How do you grip the edge of a beta sheet? This site on a DUF4352 domain-containing protein presents backbone groups available for hydrogen bonding, a neighboring face of greasy and aromatic side chains, and a polar rim. A 69-residue minibinder has to negotiate all three. Every structure and outcome here comes from a computational prediction, and no binding has been measured.

The target sequence is: MVFFKYFSVSGQANKEKLDDGLQSTAAEKKRLISVLIQVDGYANNKIVGYHETTKVFEIPDSLIDTPANTGSTNQQYSFNRLNEIPVGIDMPVGTTFKVGIVCGATAKNITGAYMYEVIE

The starting binder is: MSLEEIAIEFMRYLFNQGAEDAERYANMTIKVDGDTVSVEFDDDENGEEKAEEILEELQEFIDERRKSN

Here is the predicted structure of the unmutated complex.
């Protein structure tokens, strides 16, 4: 049994912007399997993921896949770019995992989903 | 192709539409349980109607993939 929670984060120049996140609860204790993700363009920005205050990943935007229908002709891509970031953590009840983007001068957006399962 | 793999493809299809449709999918969760799929929205007064629409799209997406296999 697998779940996909949609997220969309609008970046902001010279700031870190985080999604509201995926919360592990007593009713549904969660294991975060991976983050499915795309970025709408490359501007030397960073993709981040936090479990509470712990940075679990920080990935250059150039390693992340971009939507096929957004005019990708402005950049050269390897077809082996990441569209899924493996995480594999059991989330203690009451904790939250948040994805986000850290932008320099040019803001970009991320969209994706938390792929998770419910554990006891 | 498993329902989990089809659901991943469906999520990627949704992402490829970009942030323009982000409001439509805000607070959405898709569940895959064996041979069944479901869509749910949290904190959305129109959530049940939106879930029905997206579930129809997802079901067509599933049927299309199974017909090709």
């Amino acid at each position: 049994m697998v779940f996909f929670k949609y997220f969309s984060v609008s970046g902001q120049a010279n700031k870190e912007k985080l999604d509201d996140g995926l919360q592990s609860t007593a009713a549904e204790k969660k294991r975060l399997i991976s983050v499915l993700i795309q970025v709408d363009g490359y501007a030397n920005n960073k993709i981040v993921g936090y479990h509470e205050t712990t940075k679990v990943f920080e990935i250059p935007d150039s390693l992340i896949d971009t939507p096929a229908n957004t005019g990708s002709t402005n950049q050269q891509y390897s077809f082996n770019r990441l569209n899924e970031i493996p995480v594999g953590i059991d989330m203690p009840v009451g904790t939250t995992f948040k994805v986000g983007i850290v932008c320099g001068a040019t803001a970009k957006n991320i969209t994706g989903a938390y792929m998770y399962e419910v554990i006891e | 192709m498993s329902l989990e793999e089809i659901a991943i493809e469906f999520m990627r299809y949704l992402f490829n539409q970009g942030a323009e449709d982000a409001e439509r999918y805000a607070n959405m969760t898709i569940k895959v349980d064996g041979d069944t799929v479901s869509v749910e929205f949290d904190d959305d007064e129109n959530g049940e109607e939106k879930a029905e629409e997206i579930l129809e799209e997802l079901q067509e997406f599933i049927d299309e993939r199974r017909k090709s296999n």

The binder's first strand pairs with the sheet, with Met28, Ile30 and Val32 making backbone hydrogen bonds to target Tyr6, Phe4 and Val2, respectively. Its first helix lies across the adjoining face. Each mutant is built on and compared with the incumbent, the best design so far.

The first mutant combines Glu4Gln, Phe15Leu and Asn16His in the helix with Val32Pro in the strand. Glu4 and Val32 meet target Val2, Phe15 fills a patch spanning target Tyr6, Leu36, Gln38 and Thr111 to Ala113, and Asn16 grazes target Gln38 and Pro67. Predicted affinity falls sharply. Leu15 keeps most of the patch, but Pro32 loses the backbone bond to target Val2. Proline has no amide hydrogen to donate, making it the chief suspect.

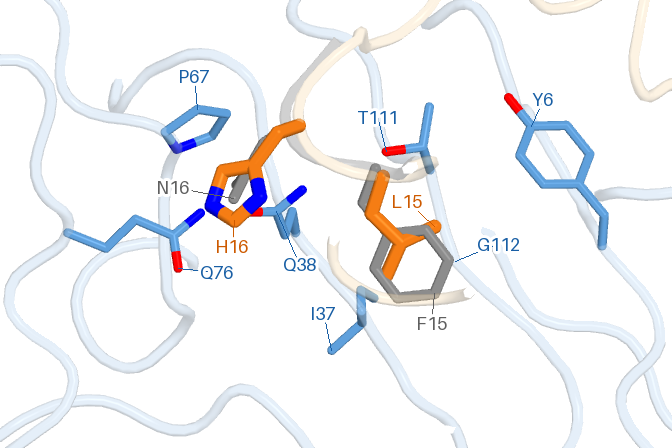
Phe15Leu and Asn16His near target Tyr6, Gln38 and Pro67, with old side chains gray, new ones orange and target residues blue. Dashes in these pictures mark polar contacts in a single prediction; a bond that most other predictions lack is treated as absent in the text.

Next, Phe15Leu in that patch accompanies Ile30Gln, where the isoleucine both pairs with and rests against target Phe4. The result is a large predicted loss. No reliable bound arrangement emerges, so contacts cannot explain it, though a polar amide may be a poor substitute for hydrocarbon beside an aromatic ring.

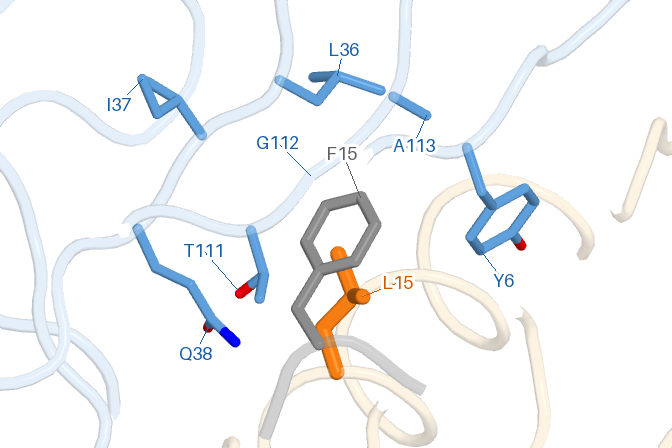
Phe15Leu with target Tyr6, Leu36 and Ala113.

Arg12Leu, Phe15Ile, Ala22Glu and Val37Pro come together. Arg12, a turn from Phe15, hydrogen-bonds to target Asn83 and forms a salt bridge with target Glu84. Loop residue Ala22 skims target Tyr6 and Ser8, while Val37, in the second strand, has no lasting target contact. This mutant is a poorer predicted binder. Although Glu22 gains hydrogen bonds to target Ser10 and Asn109, the bridge to Glu84 disappears, and proline may unsettle the binder's own sheet.

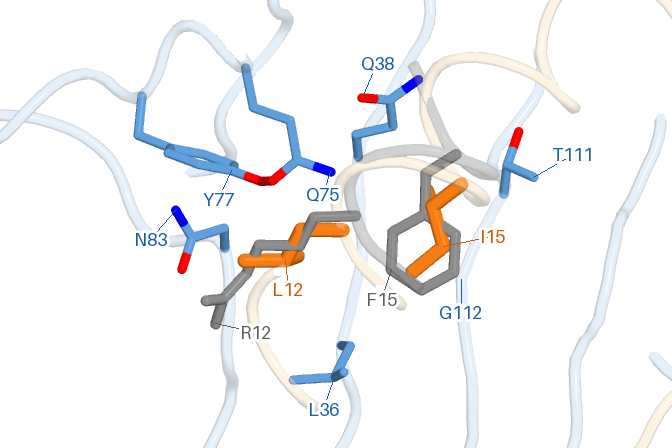
Phe15Ile and Arg12Leu near target Leu36, Gln38 and Asn83.

Another mutant pairs Phe15Leu with Ile8Arg, replacing a helix residue that lies against target Phe4, Leu36 and Met115. The pair is predicted to boost binding, and both swaps enter the incumbent. Arg8 still touches Phe4 and Met115 and adds a salt bridge to target Glu84, plausibly because its hydrocarbon stem suits the greasy face while its charged tip reaches the rim. Neither swap is isolated, but Leu15 now looks unlikely to explain the earlier large losses alone.

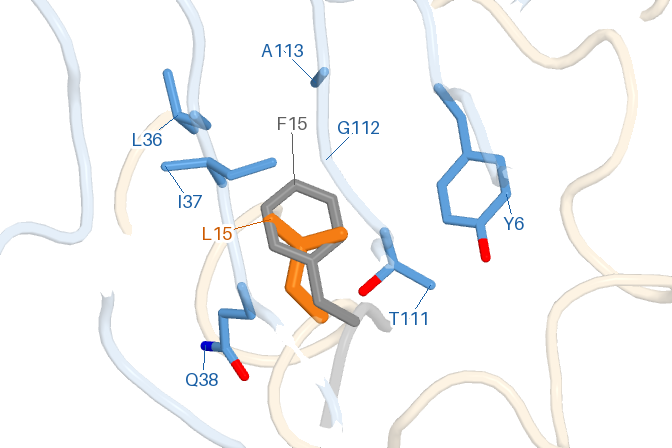
Phe15Leu among target Tyr6, Leu36, Gln38 and Thr111.

Glu4Thr and Ala19Leu alter a helix residue touching target Val2 and Met115 and a loop residue just reaching target Asn109 and Thr111. Predicted affinity hardly moves, so the incumbent stays. Leu19 settles against both its neighbors while Thr4 lets go of Met115, changes that may cancel or simply matter little.

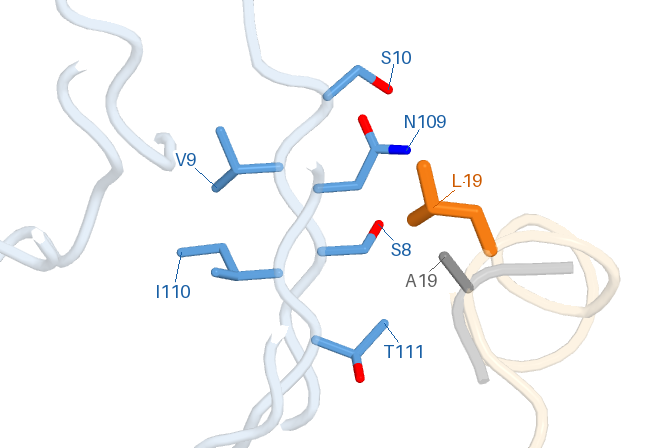
Ala19Leu beside target Asn109 and Thr111.

Then come Arg8Val, Arg12Lys, Ala26Ser and Lys31Gln. Arg8 bridges to target Glu84, Arg12 bonds to target Asn83, loop residue Ala26 brushes target Tyr6, and strand residue Lys31 lies on target Met1 and Phe3. The mutant is inferior by the score. Lys12, Ser26 and Gln31 preserve those contacts, whereas Val8 keeps only the greasy ones, pointing to the missing salt bridge as a likely cost.

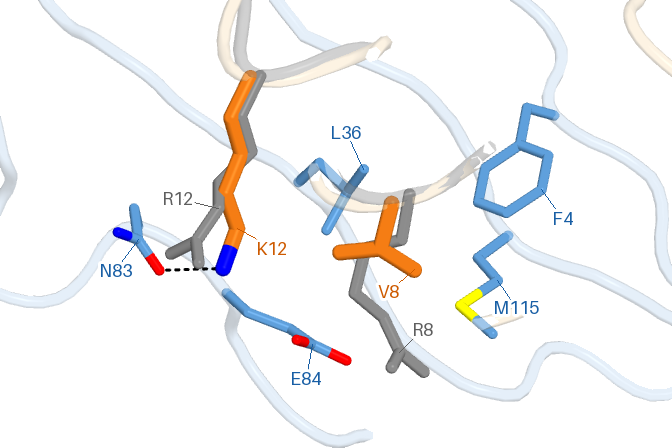
Arg8Val and Arg12Lys near target Phe4, Asn83 and Glu84.

Glu4Gly and Arg12Ser shorten helix residues that meet target Val2, Met115 and Asn83, while Lys31Tyr and Val32Ile enlarge strand residues along the target's first three positions. Together they are predicted to diminish binding greatly. The strand contacts survive, but Gly4 and Ser12 scarcely reach the target. Lost packing could be responsible, along with glycine's tendency to loosen helices.

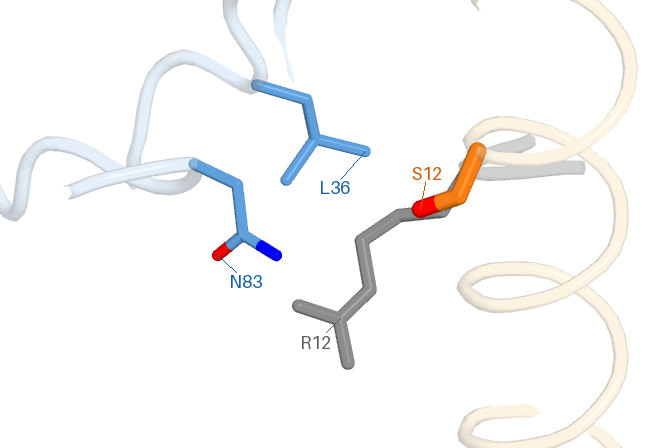
Arg12Ser with target Leu36 and Asn83.

Arg8Glu reverses the charge facing target Glu84. It arrives with Ala26Pro, near target Tyr6, and Lys31Phe and Val32Phe, along target Met1 to Phe3. A steep predicted loss follows. The binder cannot be placed with confidence, so repulsion between the two glutamates is only one possible cause.

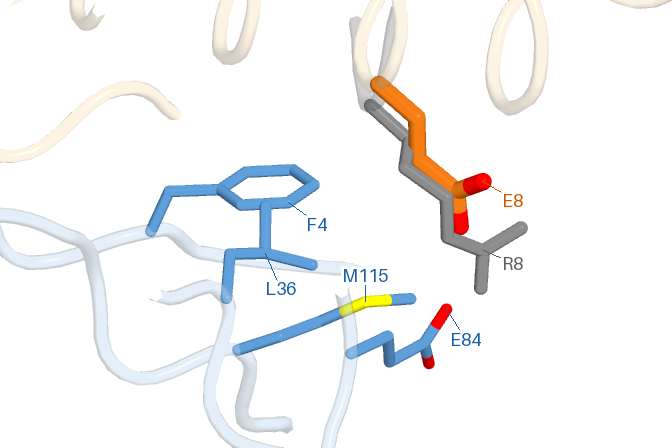
Arg8Glu with target Phe4, Glu84 and Met115.

Glu4Phe puts a ring where the binder meets target Val2 and Met115, and Lys31Arg retains the positive charge over target Met1 and Phe3. The score is essentially level, and neither is adopted. The new ring reaches the target's Phe4, but binder Ala7 loses that same contact and Arg8 leaves target Met115, suggesting that packing is merely redistributed.

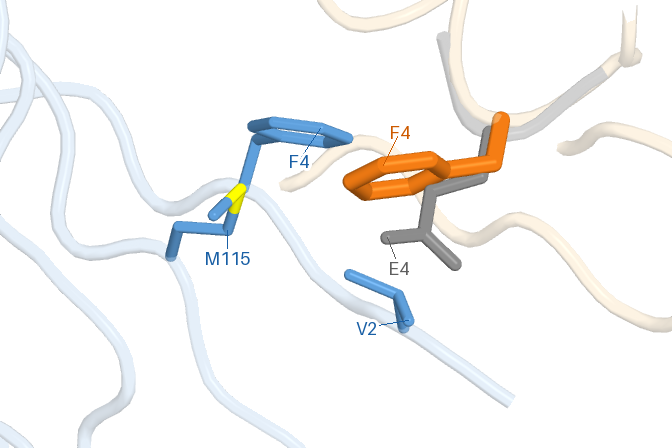
Glu4Phe beside target Val2, Phe4 and Met115.

Lys31Arg returns with Met1Gln, Arg12Phe and Ala22Pro. The binder's Met1 has no stable target partner, Arg12 bonds to target Asn83, and Ala22 sits lightly by target Tyr6 and Ser8. Predicted binding is about the same, leaving the incumbent in place. Phe12 nestles against target Leu36, Tyr77 and Asn83, while Arg8 takes over hydrogen bonding to Asn83, which may compensate.

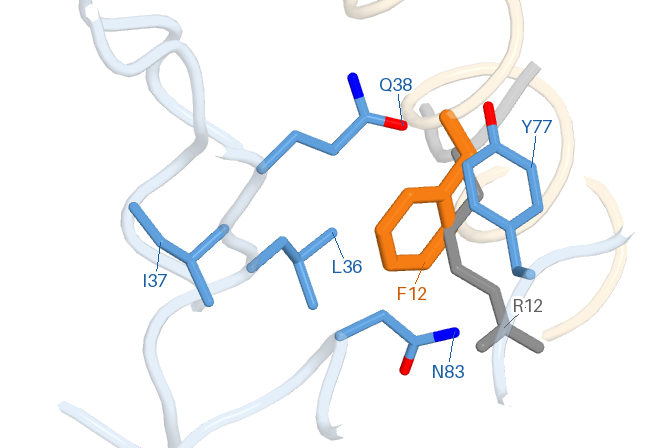
Arg12Phe among target Leu36, Tyr77 and Asn83.

Ala19Gln extends the loop residue that grazes target Asn109 and Thr111, again alongside Lys31Arg. There is no appreciable predicted change, and the incumbent holds. Gln19 contacts both residues plus target Asp40, so extra contact from this position seems to buy little, as with leucine.

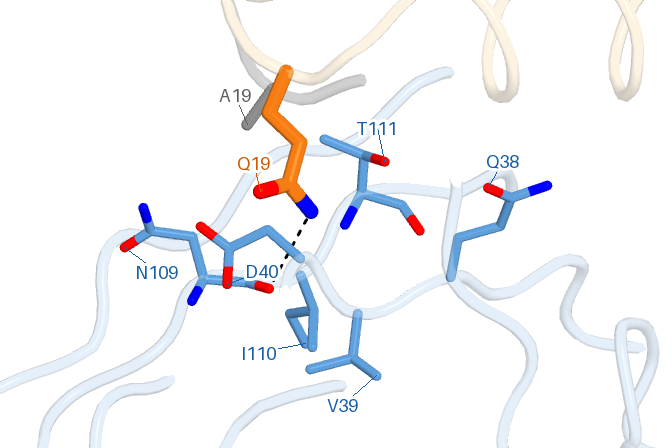
Ala19Gln near target Asp40, Asn109 and Thr111.

The next mutant carries Ala7Val, Arg12Trp, Leu15His and Ala26Val. On the target, the old residues touch Phe4, Asn83, the patch around Leu36 and, faintly, Tyr6, respectively. Predicted affinity falls. His15 hydrogen-bonds to target Gln38 and Thr111 but abandons Tyr6 and Leu36, and binder Asn16 loses its bond to Gln38. Trading greasy packing for polar bonds may be a poor bargain here, though bulky Trp12 could contribute.

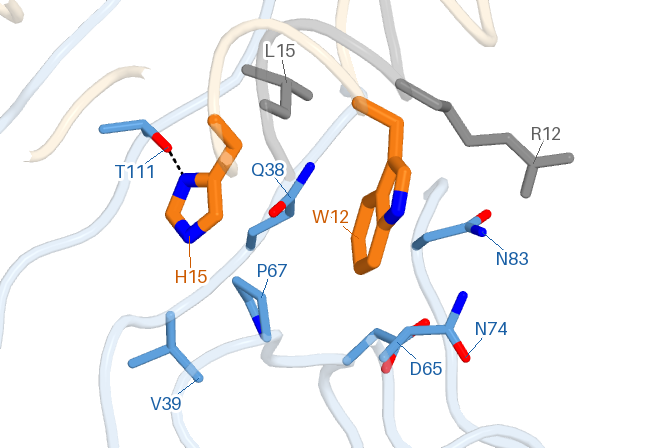
Leu15His and Arg12Trp near target Gln38, Asp65, Asn83 and Thr111.

Tyr13Lys, Leu14Val and Asn16Arg in the helix now join Lys31Arg. Tyr13 and Leu14 make no persistent target contact, Asn16 bonds to target Gln38, and Lys31 covers target Met1 and Phe3. This mutant is superior by the score, and all four swaps carry forward. Arg16 forms a salt bridge with target Asp65, Val14 reaches target Tyr6, and Leu15 gains a backbone bond to target Thr111. Engaging a second rim acid is an attractive explanation, although the swaps cannot be separated.

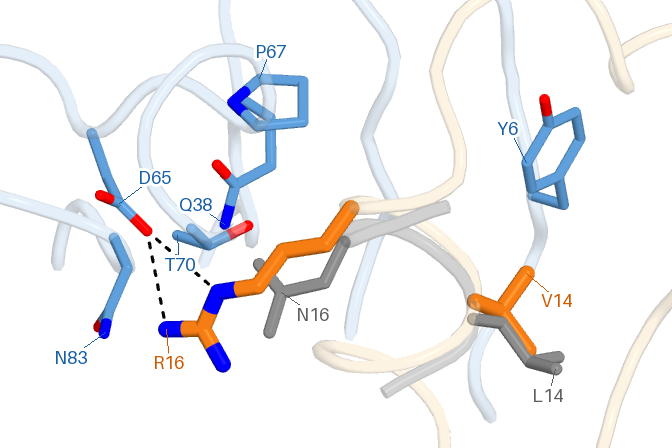
Asn16Arg and Leu14Val with target Tyr6, Gln38 and Asp65.

Arg8Gln, Met11Phe, Gly18Ala and Arg31Glu follow. Arg8 bridges to target Glu84, Met11 sits on target Phe4, Leu36 and Ala113, Gly18 skirts target Tyr6 and Thr111, and Arg31 lies over target Met1 and Phe3. The combination is predicted to diminish binding. Gln8 reduces the salt bridge to a hydrogen bond. Phe11 adds contact with target Tyr6, but Val14 loses it and Leu15 leaves target Leu36, perhaps because the ring crowds its neighbors.

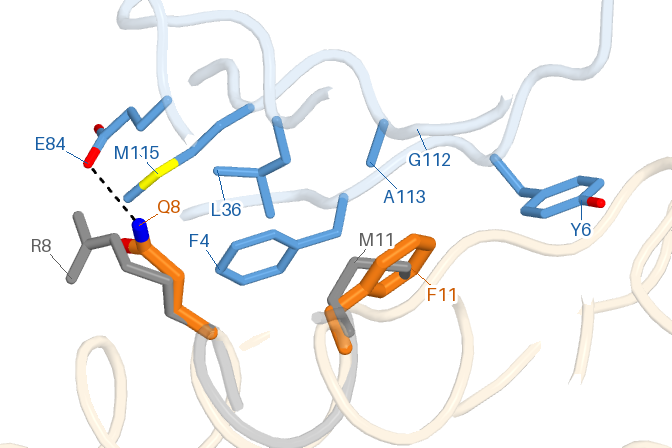
Met11Phe and Arg8Gln among target Phe4, Tyr6, Leu36 and Glu84.

Glu4Gln, Leu15Glu, Tyr25Met and Asp33Ser change residues resting on the target's Val2 and Met115, Leu36 patch, Tyr6 and Met1, respectively. The result is a far poorer predicted binder. Glu15 stays in the patch but loses target Tyr6, and the salt bridges from binder Arg12 and Arg16 vanish. Since the other swaps keep their contacts, the likeliest cost is pressing a carboxylate against a largely nonpolar surface.

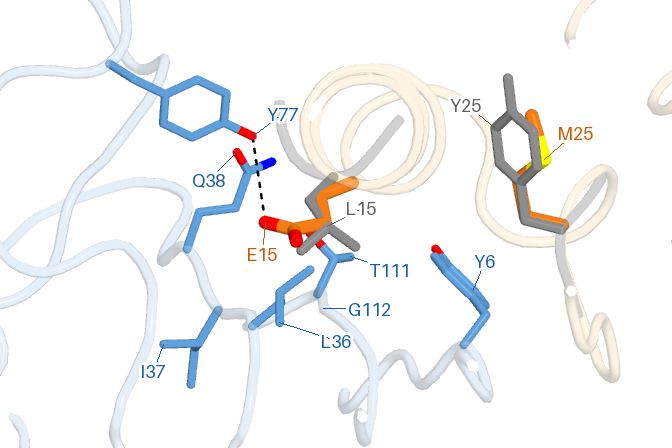
Leu15Glu and Tyr25Met near target Tyr6, Leu36 and Gln38.

Glu4Thr and Arg12Gln arrive with the loop swaps Glu20Lys and Ala22Pro. Glu4 touches target Val2 and Met115, Arg12 engages target Asn83 and Glu84, and the loop residues make little or no contact. Predicted affinity is roughly unchanged, and the incumbent remains. Gln12 bonds to the backbone of target Asn83, while positions 12 and 16 lose their salt bridges, suggesting that neither bridge is indispensable with Arg8 present.

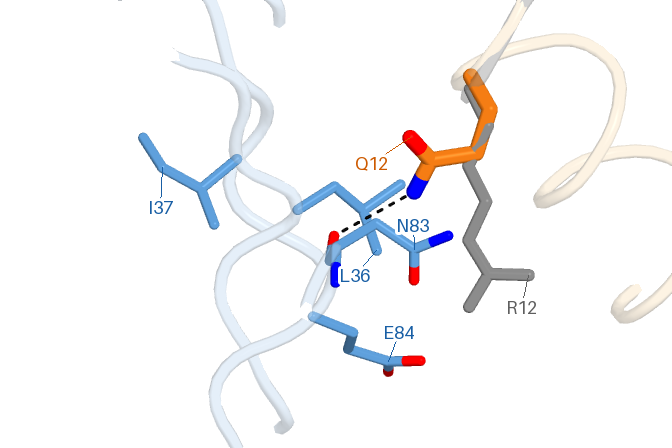
Arg12Gln beside target Asn83 and Glu84.

The best design overall carries Ile8Arg, Tyr13Lys, Leu14Val, Phe15Leu, Asn16Arg and Lys31Arg. It is a better predicted binder than the start, with a confidently modelled interface.

Its sequence is: MSLEEIAREFMRKVLRQGAEDAERYANMTIRVDGDTVSVEFDDDENGEEKAEEILEELQEFIDERRKSN

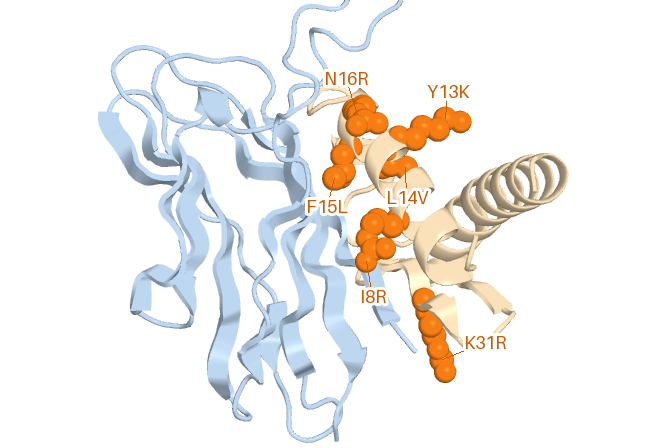
The final complex, with the target pale blue, the binder pale orange and side chains that differ from the start as orange spheres.

What does this target want? Every mutant carries several swaps, so the lessons are inferences. The predictions favor a binder strand paired through positions 28, 30 and 32, with hydrophobic side chains there. Along the helix, they favor methionine at 11 and leucine at 15 over the greasy face, and arginine at 8, which spans from target Phe4 and Met115 to Glu84. Valine at 14 and arginine at 16 belong to a favorable combination reaching target Tyr6 and Asp65.

Binder positions 4, 12, 19 and 22 tolerate some variety, though added contacts there bring no clear predicted gain. The swaps to avoid are those that accompany predicted losses: proline in the strands, glutamine at 30, very small residues at 4 and 12, a bulky ring at 11, polar or acidic residues at 15, and removing or reversing the positive charge at 8.